# Reshaping a minibinder against a CYTH domain protein

The target is a CYTH domain-containing protein from Erysipelothrix, or possibly one domain of it: MKQHLEIEYKSMLTKADYDLLARSLPFGNAHVQLNEYYDTSDRQLFARESMCRIRTIGNRHEFTMKTPQPDGVLEHELELKAQNLNDERLVEYFDDLGINVYELERVAFSRTLRKTYDDAYGTWCLDSTSFSNHQDYEIEYELFEANEKARPHYVNTLNQLGIEFKPSAPKYIRALNSLD

The starting design is a 72-residue minibinder: MKELLSPEFQEKLREALKKELPEEFEEFKDEIEGLIAYLSKEELIEILRIYKENGSPEEFIRILRRMYKYFN

Here is the predicted structure of the unmutated complex.
């Protein structure tokens, strides 16, 4: 398993700033990404600093497990036949981790409408995300590679539009905190 | 919704991190600020339990950075 190094900048947005970005930068059509996050009722995966999800785009369902390593993150990915964890490969996988796959339940979800466009340094991702009882808006700038010019470009782009930086957290954390 | 950290507690946590690990805090400021703003009390308690088992202030920031990067 290879460590994935990703450089990105993120900011939460008001709805007004989301709309401003949508009309000011050349974003393409939105696509829908559903994430369903799984853990045991006593949070055994969270306690191991681990994340488990099924991501659905169109008819494709991808299982992802992310587990910490001393020098990065171990990712285990499988394409599933259905939008659930009923897969013999997952029974064996979780058994090896000492986790009963049948005790995993969906603990959170997010549904993101994502618009993107690429510029010289990376991909802008403009997200409208719905959770169990609210929605929010976010801009992300994912770099193609390390580049000293990228952060000033990100900052200047938002500043020229009058958009105030607002700290962001991962969608899984926001999804967990949206539960009733 | 889960109970988020109070603004007063968020500030205390921020100041503690700046005091103990000023270079790491400044290097990863946006990520740390995002997690401080959105973590629940339950999540922070669990992170502190993990940190206590591993025993260093640097490991606390590493846990936050891993969550920020990979809990997407």
């Amino acid at each position: 398993m290879k460590q994935h190094l990703e450089i990105e900048y993120k900011s939460m947005l008001t709805k007004a700033d989301y709309d401003l970005l949508a009309r000011s930068l050349p974003f393409g059509n939105a696509h829908v990404q559903l994430n369903e996050y799984y853990d045991t009722s006593d949070r055994q995966l969270f306690a191991r600093e681990s994340m488990c999800r099924i991501r659905t785009i169109g008819n494709r369902h991808e299982f992802t497990m992310k587990t910490p390593q001393p020098d990065g993150v171990l990712e285990h990915e499988l394409e599933l036949k259905a939008q659930n964890l009923n897969d013999e490969r997952l029974v064996e996988y979780f058994d090896d981790l000492g986790i009963n796959v049948y005790e995993l339940e969906r603990v959170a979800f997010s549904r993101t409408l994502r618009k993107t466009y690429d510029d010289a340094y990376g991909t802008w991702c403009l997200d409208s995300t719905s959770f169990s009882n609210h929605q929010d808006y976010e801009i992300e700038y994912e770099l193609f590679e390390a580049n000293e010019k990228a952060r000033p470009h990100y900052v200047n782009t938002l500043n020229q539009l009058g958009i105030e930086f607002k700290p962001s957290a991962p969608k899984y954390i926001r999804a967990l905190n949206s539960l009733d | 919704m889960k109970e988020l950290l109070s603004p007063e507690f968020q500030e205390k946590l921020r100041e503690a991190l700046k005091k103990e690990l000023p270079e790491e805090f400044e290097e990863f400021k946006d990520e740390i600020e995002g997690l401080i703003a959105y973590l629940s009390k339950e999540e922070l308690i669990e992170i502190l339990r993990i940190y206590k088992e591993n025993g260093s202030p640097e490991e606390f920031i590493r846990i936050l950075r891993r969550m920020y990067k990979y809990f997407n």

The site combines a largely hydrophobic patch, formed by target Phe46, Met51, Pro170, Tyr172 and Ile173, with acidic Glu49 and basic Arg53 and Lys66. The binder's tail puts Phe71 against the patch and Asn72 by the basic pair. Its second helix follows the target from Phe165 to Asn177, and its third meets target Phe46 and Ala47.

All structures and changes in binding here come from computation, with nothing measured.

## Round 1: I50K and N72D

With I50K and N72D, the design is predicted to bind much more weakly. Binder Ile50 originally rests against target Ala47 and Glu49, while Asn72 hydrogen-bonds to target Tyr37, Arg53 and Lys66. The new charges look complementary, but no reliable complex emerges to explain the loss.

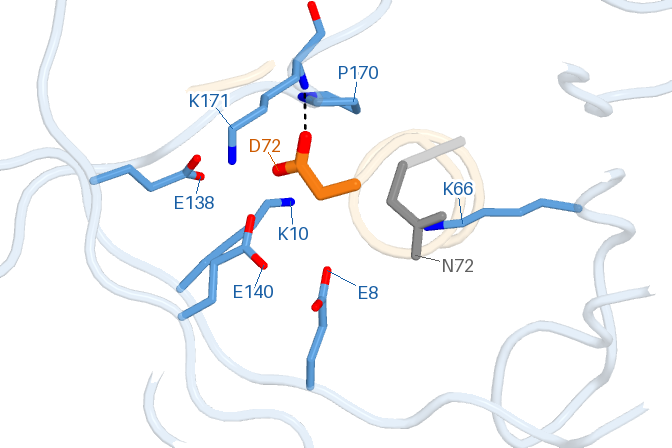
N72D, with the old side chain gray, the new one orange, and target residues including Glu8, Lys10 and Lys66 blue. Throughout, dashed lines are the polar contacts of just the one model drawn; the text goes by what most predictions agree on, which may be fewer bonds.

## Round 2: D30E and N72D

Pairing D30E with N72D is predicted to be strongly deleterious. In the binder's second helix, Asp30 forms a salt bridge with target Arg151 and touches Phe165. Glutamate keeps the charge but adds length, which may spoil the fit. The variant's placement is uncertain, and neither substitution is tested alone.

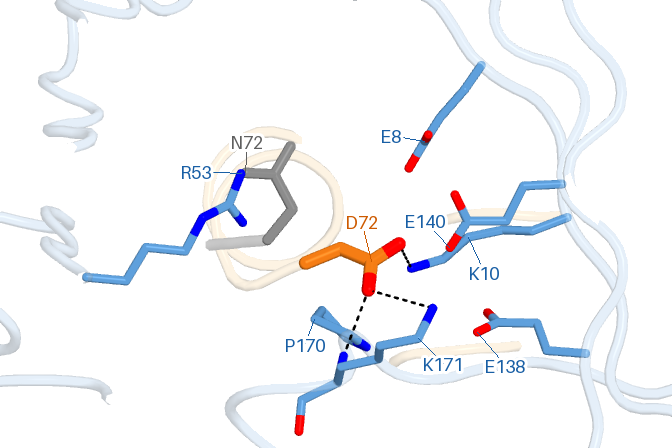
N72D near target Lys10, Arg53 and Lys171.

## Round 3: Y68L and F71L

Predicted binding falls sharply with Y68L and F71L. Binder Tyr68 lies against target Lys10 and Pro170, and Phe71 spans the hydrophobic patch. Two leucines may cover less surface than two rings, though their contacts cannot be established.

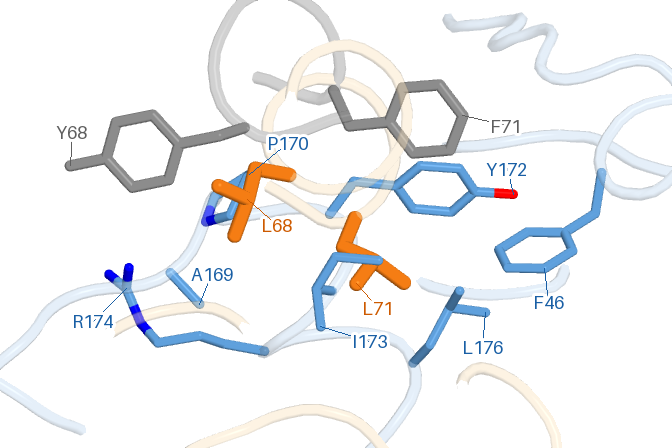
Y68L and F71L overlaid on the earlier pose, near target Phe46, Pro170 and Tyr172.

## Round 4: D30R, L39G and S40A

The D30R, L39G and S40A variant is predicted to bind far more weakly, and it has no dependable pose. Arginine in place of binder Asp30 could repel target Arg151. Binder Leu39 and Ser40 only graze target Asn177, although glycine might loosen their loop.

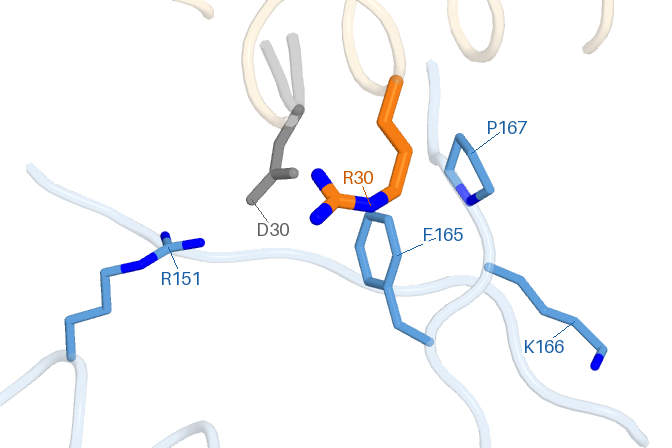
D30R overlaid on the earlier pose, beside target Arg151 and Phe165.

## Round 5: I63K and N72W

Together, I63K and N72W are predicted to be highly deleterious. Binder Ile63, in the fourth helix, contacts target Glu49, a plausible partner for lysine. Bulky tryptophan, however, may not fit Asn72's polar surroundings. The modelled complex is too uncertain to check either idea.

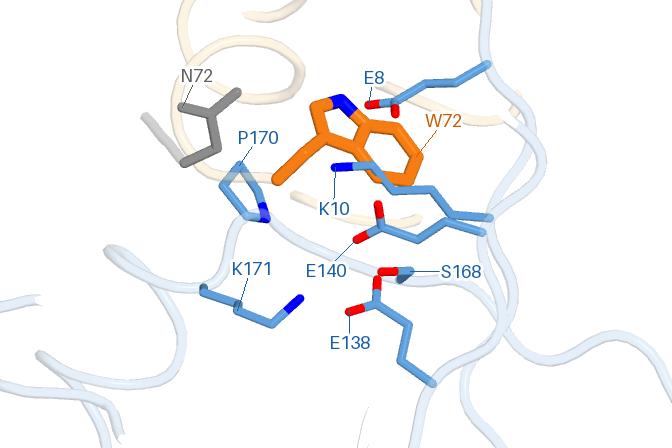
N72W overlaid on the earlier pose, near target Glu8, Lys10 and Lys171.

## Round 6: E43I and E46F

With E43I and E46F, the design is predicted to bind much more tightly, and it becomes the running best. Both glutamates of the binder's third helix had pressed against target Phe46. Now binder Ile43 reaches target Ile173 and Leu176, while binder Phe46 meets target Arg43 and Phe46.

Nonpolar side chains probably cover this surface without the cost of stripping water from two carboxylates. The binder's N-terminus also adjusts, with Met1 reaching target Asn133 and His134 and Lys2 gaining a backbone hydrogen bond to target Asn177, while a few contacts elsewhere lapse. Both substitutions carry forward and share the credit.

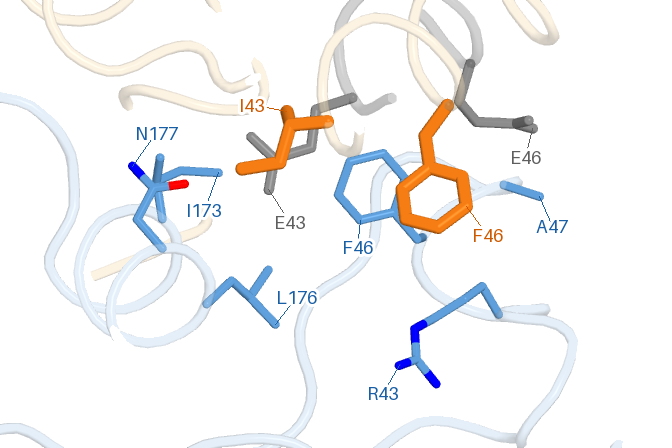
E43I and E46F among target Arg43, Phe46, Ile173 and Leu176.

## Round 7: K2V and G34N

Adding K2V and G34N is predicted to weaken binding greatly, leaving no trustworthy pose. Binder Lys2 lies along target Asn177, Leu179 and Asp180, and branched valine may disturb its hydrogen bonds. Binder Gly34 skims target Pro167 through Ala169, where there may be little room for a side chain.

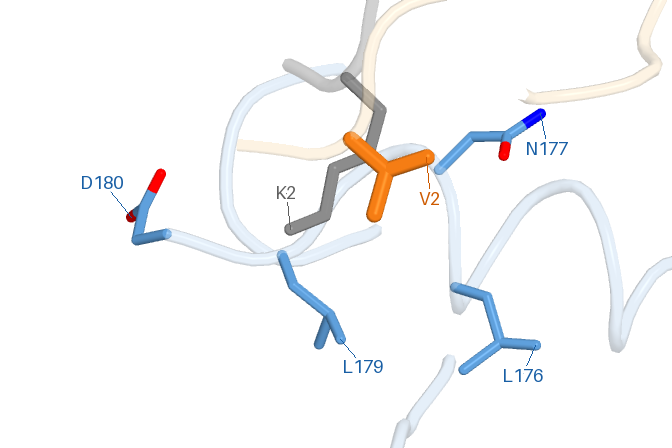
K2V beside target Asn177, Leu179 and Asp180.

## Round 8: L4D and D30V

The combination of L4D and D30V is predicted to be strongly deleterious. Binder Leu4 now only brushes target Asn177, whereas Asp30 still pairs with target Arg151. Valine cannot make that salt bridge, a possible cause, but the variant cannot be placed reliably.

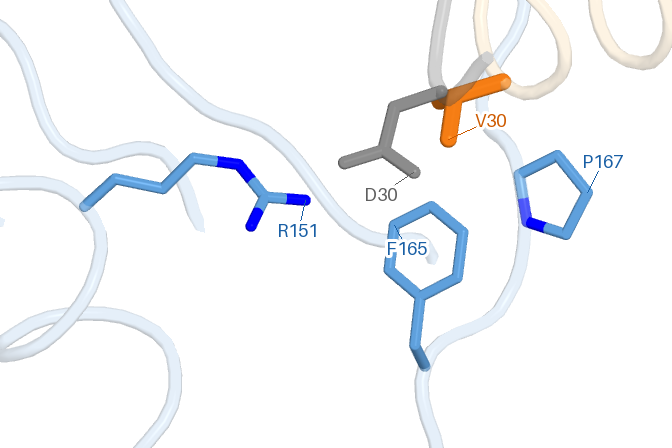
D30V near target Arg151, Phe165 and Pro167.

## Round 9: E33L, Y38L and F46V

Much weaker binding is predicted for E33L, Y38L and F46V. Binder Glu33 contacts target Pro167, Tyr38 contacts target Met12, Ala169 and Arg174, and binder Phe46 covers target Arg43 and Phe46. Shrinking two aromatic residues plausibly sacrifices packing, although the new arrangement is unresolved.

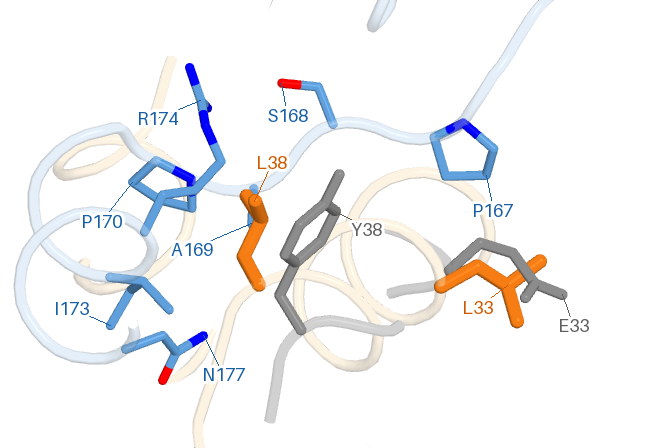
Y38L and E33L overlaid on the earlier pose, near target Pro167, Ala169 and Arg174.

## Round 10: L35M, I50R and N72D

The set L35M, I50R and N72D is predicted to be strongly beneficial, and all three join the running best. Binder Met35 keeps leucine's contact with target Pro170 and extends to Ile173. Where Ile50 offered only packing, binder Arg50 forms a salt bridge with target Glu49 and a hydrogen bond to the Ala47 backbone.

Binder Asn72 had retained just a backbone hydrogen bond to target Tyr37. Asp72 keeps it, adds another to target Arg53, and forms salt bridges with Arg53 and Lys66. Charge matching is a likely contributor, but no substitution is isolated. N72D also appears in the large losses of rounds 1 and 2, so the surrounding sequence seems to matter.

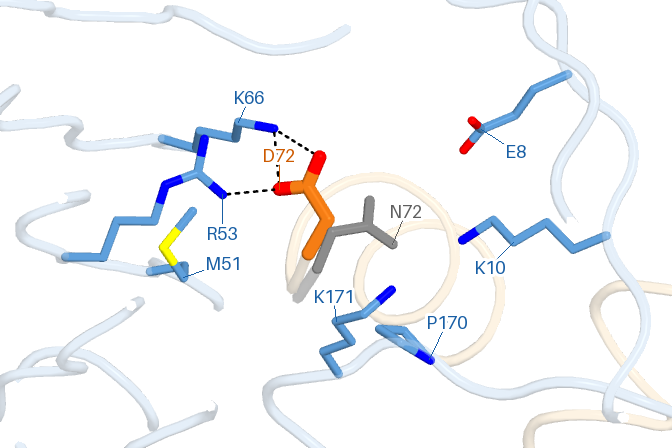
N72D with target Met51, Arg53 and Lys66.

## Round 11: G34Y, Y38Q and F71H

Carrying G34Y, Y38Q and F71H, the binder is predicted to bind far more weakly. No convincing complex results. Tyrosine at binder position 34 could crowd the target's Pro167 loop, while more polar replacements for Tyr38 and Phe71 could fit poorly against target Met12 and Phe46, respectively.

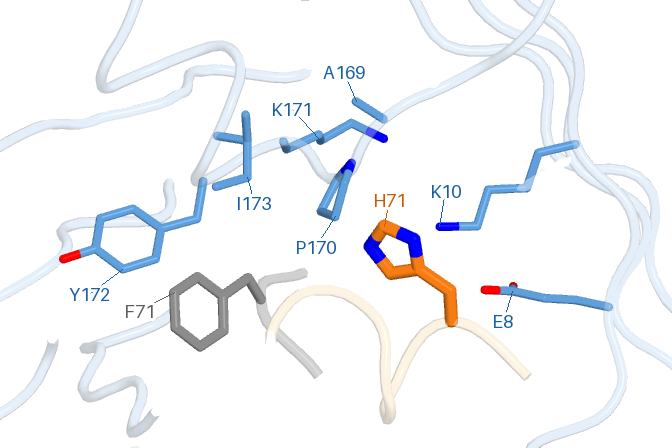
F71H overlaid on the earlier pose, near target Pro170, Tyr172 and Ile173.

## Round 12: R50S and F71M

R50S with F71M is predicted to be roughly neutral, so the running best stays. Binder Ser50 loses arginine's hold on target Ala47 and Glu49. Met71 still meets target Phe46, Pro170 and Tyr172 and adds Ile173, but lacks Phe71's backbone hydrogen bond. New contacts, including binder Tyr68 with target Pro170, may compensate. Neither the arginine nor the ring appears indispensable here.

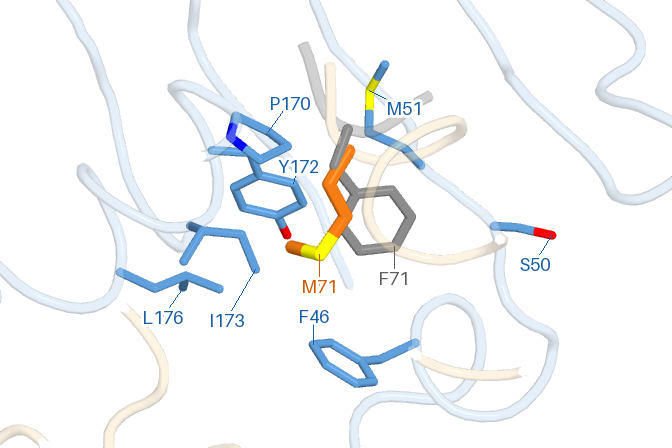
F71M among target Phe46, Pro170, Tyr172 and Ile173.

## Round 13: E33M, Y38H and R50L

E33M, Y38H and R50L are predicted to be highly deleterious, and their contacts remain uncertain. They alter the binder's partner for target Pro167, shrink the ring beside target Arg174 and remove a salt bridge to target Glu49. Round 12 tolerates losing that bridge, which tentatively points toward the second-helix changes.

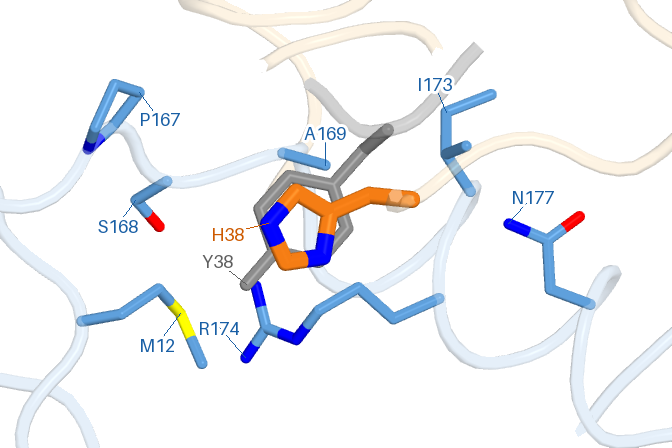
Y38H near target Met12, Ala169 and Arg174.

## Round 14: K2S, F46L and R50K

The K2S, F46L and R50K variant is predicted to bind more weakly. Binder Ser2 touches target Asn177 but loses Lys2's hydrogen bonds to Asn177 and Asp180, and neighboring Met1 sheds contacts too. Binder Leu46 gives up target Ala47, while Lys50 preserves arginine's interactions. A looser N-terminus and the smaller leucine are therefore the likelier causes.

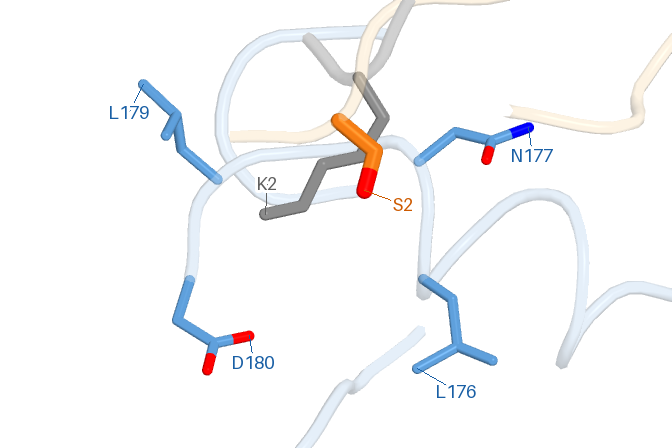
K2S beside target Asn177, Leu179 and Asp180.

## Round 15: M1I, M35I and M67Y

A large drop in predicted binding follows M1I, M35I and M67Y. Binder Met1 had nestled among target Asn133, His134, Asn177 and Ser178, whereas Ile1 hardly reaches the target. Binder Ile35 loses target Pro170 and Ile173. Tyr67 keeps methionine's contact with target Phe46 and adds a hydrogen bond to its backbone, apparently too little to compensate.

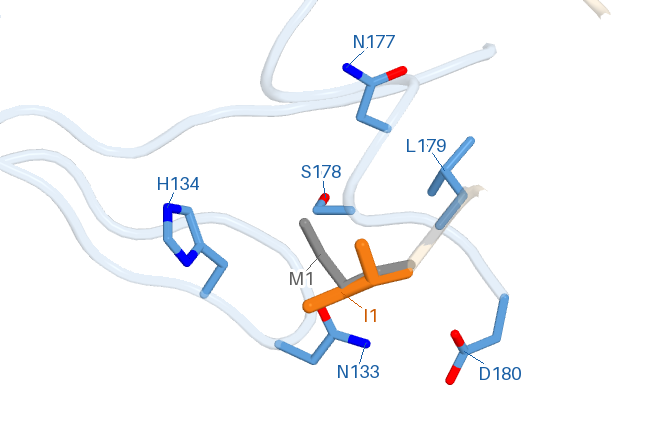
M1I near target Asn133, His134 and Asn177.

## Round 16: E33Y and M35H

The pair E33Y and M35H is predicted to bind much more weakly. Tyrosine adds bulk where binder Glu33 meets target Pro167, and histidine brings a polar ring where Met35 meets target Pro170 and Ile173. Either could unseat the second helix, but there is no credible pose to tell.

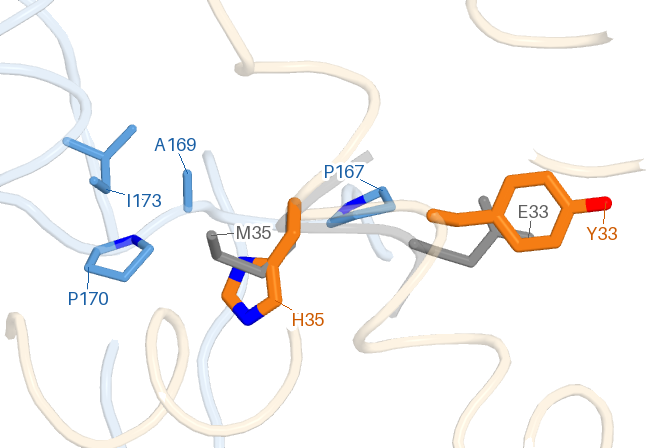
M35H and E33Y with target Pro167, Pro170 and Ile173.

## Round 17: Y68L and F71L

On the current running best, Y68L and F71L are again predicted to be strongly deleterious, with no clear binding mode. Binder Tyr68 now has only glancing contacts, so suspicion falls on the loss of Phe71. Since methionine is tolerated there in round 12, leucine's branched shape may be the difficulty.

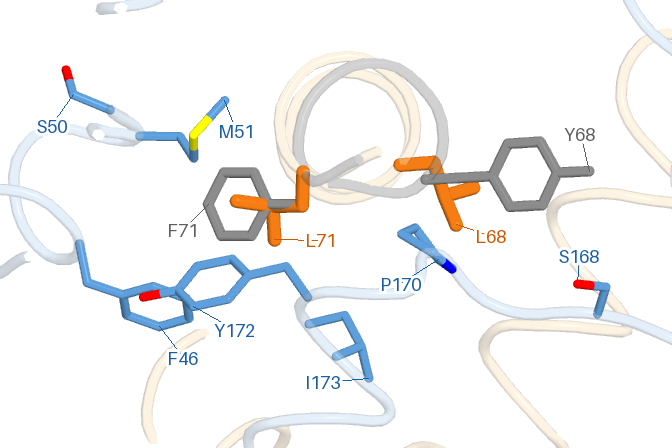
F71L and Y68L near target Phe46, Met51, Pro170 and Tyr172.

## The final design and what the target wants

The overall best comes from round 10. It carries L35M, E43I, E46F, I50R and N72D and is predicted to bind far more tightly than the start.

Its sequence is: MKELLSPEFQEKLREALKKELPEEFEEFKDEIEGMIAYLSKEILIFILRRYKENGSPEEFIRILRRMYKYFD

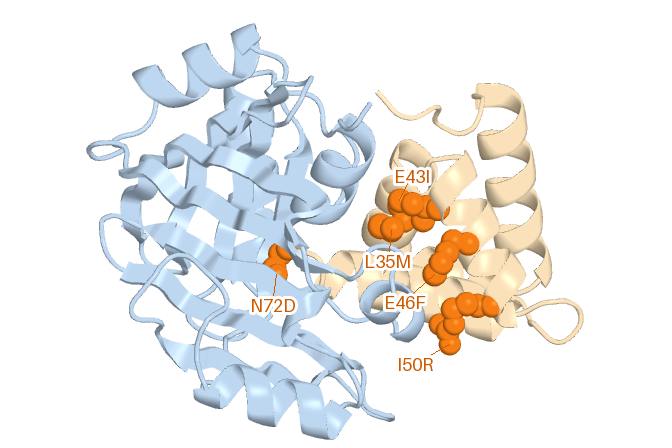
The final complex, with the target pale blue, the binder pale orange and the substituted side chains as orange spheres.

The predictions favor nonpolar cover over target Phe46, Pro170 and Ile173, supplied by binder Met35, Ile43, Phe46 and Phe71, with methionine a possible alternative at 71. Around that patch they favor matched charges: binder Asp72 for target Arg53 and Lys66, and Arg50 for target Glu49, although the latter pairing appears dispensable.

They also favor keeping binder Met1 and Lys2 against the target's C-terminal stretch, and Asp30, Glu33, Gly34 and Tyr38 along the second helix. Changes to avoid include returning to glutamates at binder positions 43 and 46, adding bulk at 34, shrinking the rings at 38 or 46, and placing leucine or histidine at 71. Every substitution comes in combination with others, so each single-position preference remains an inference.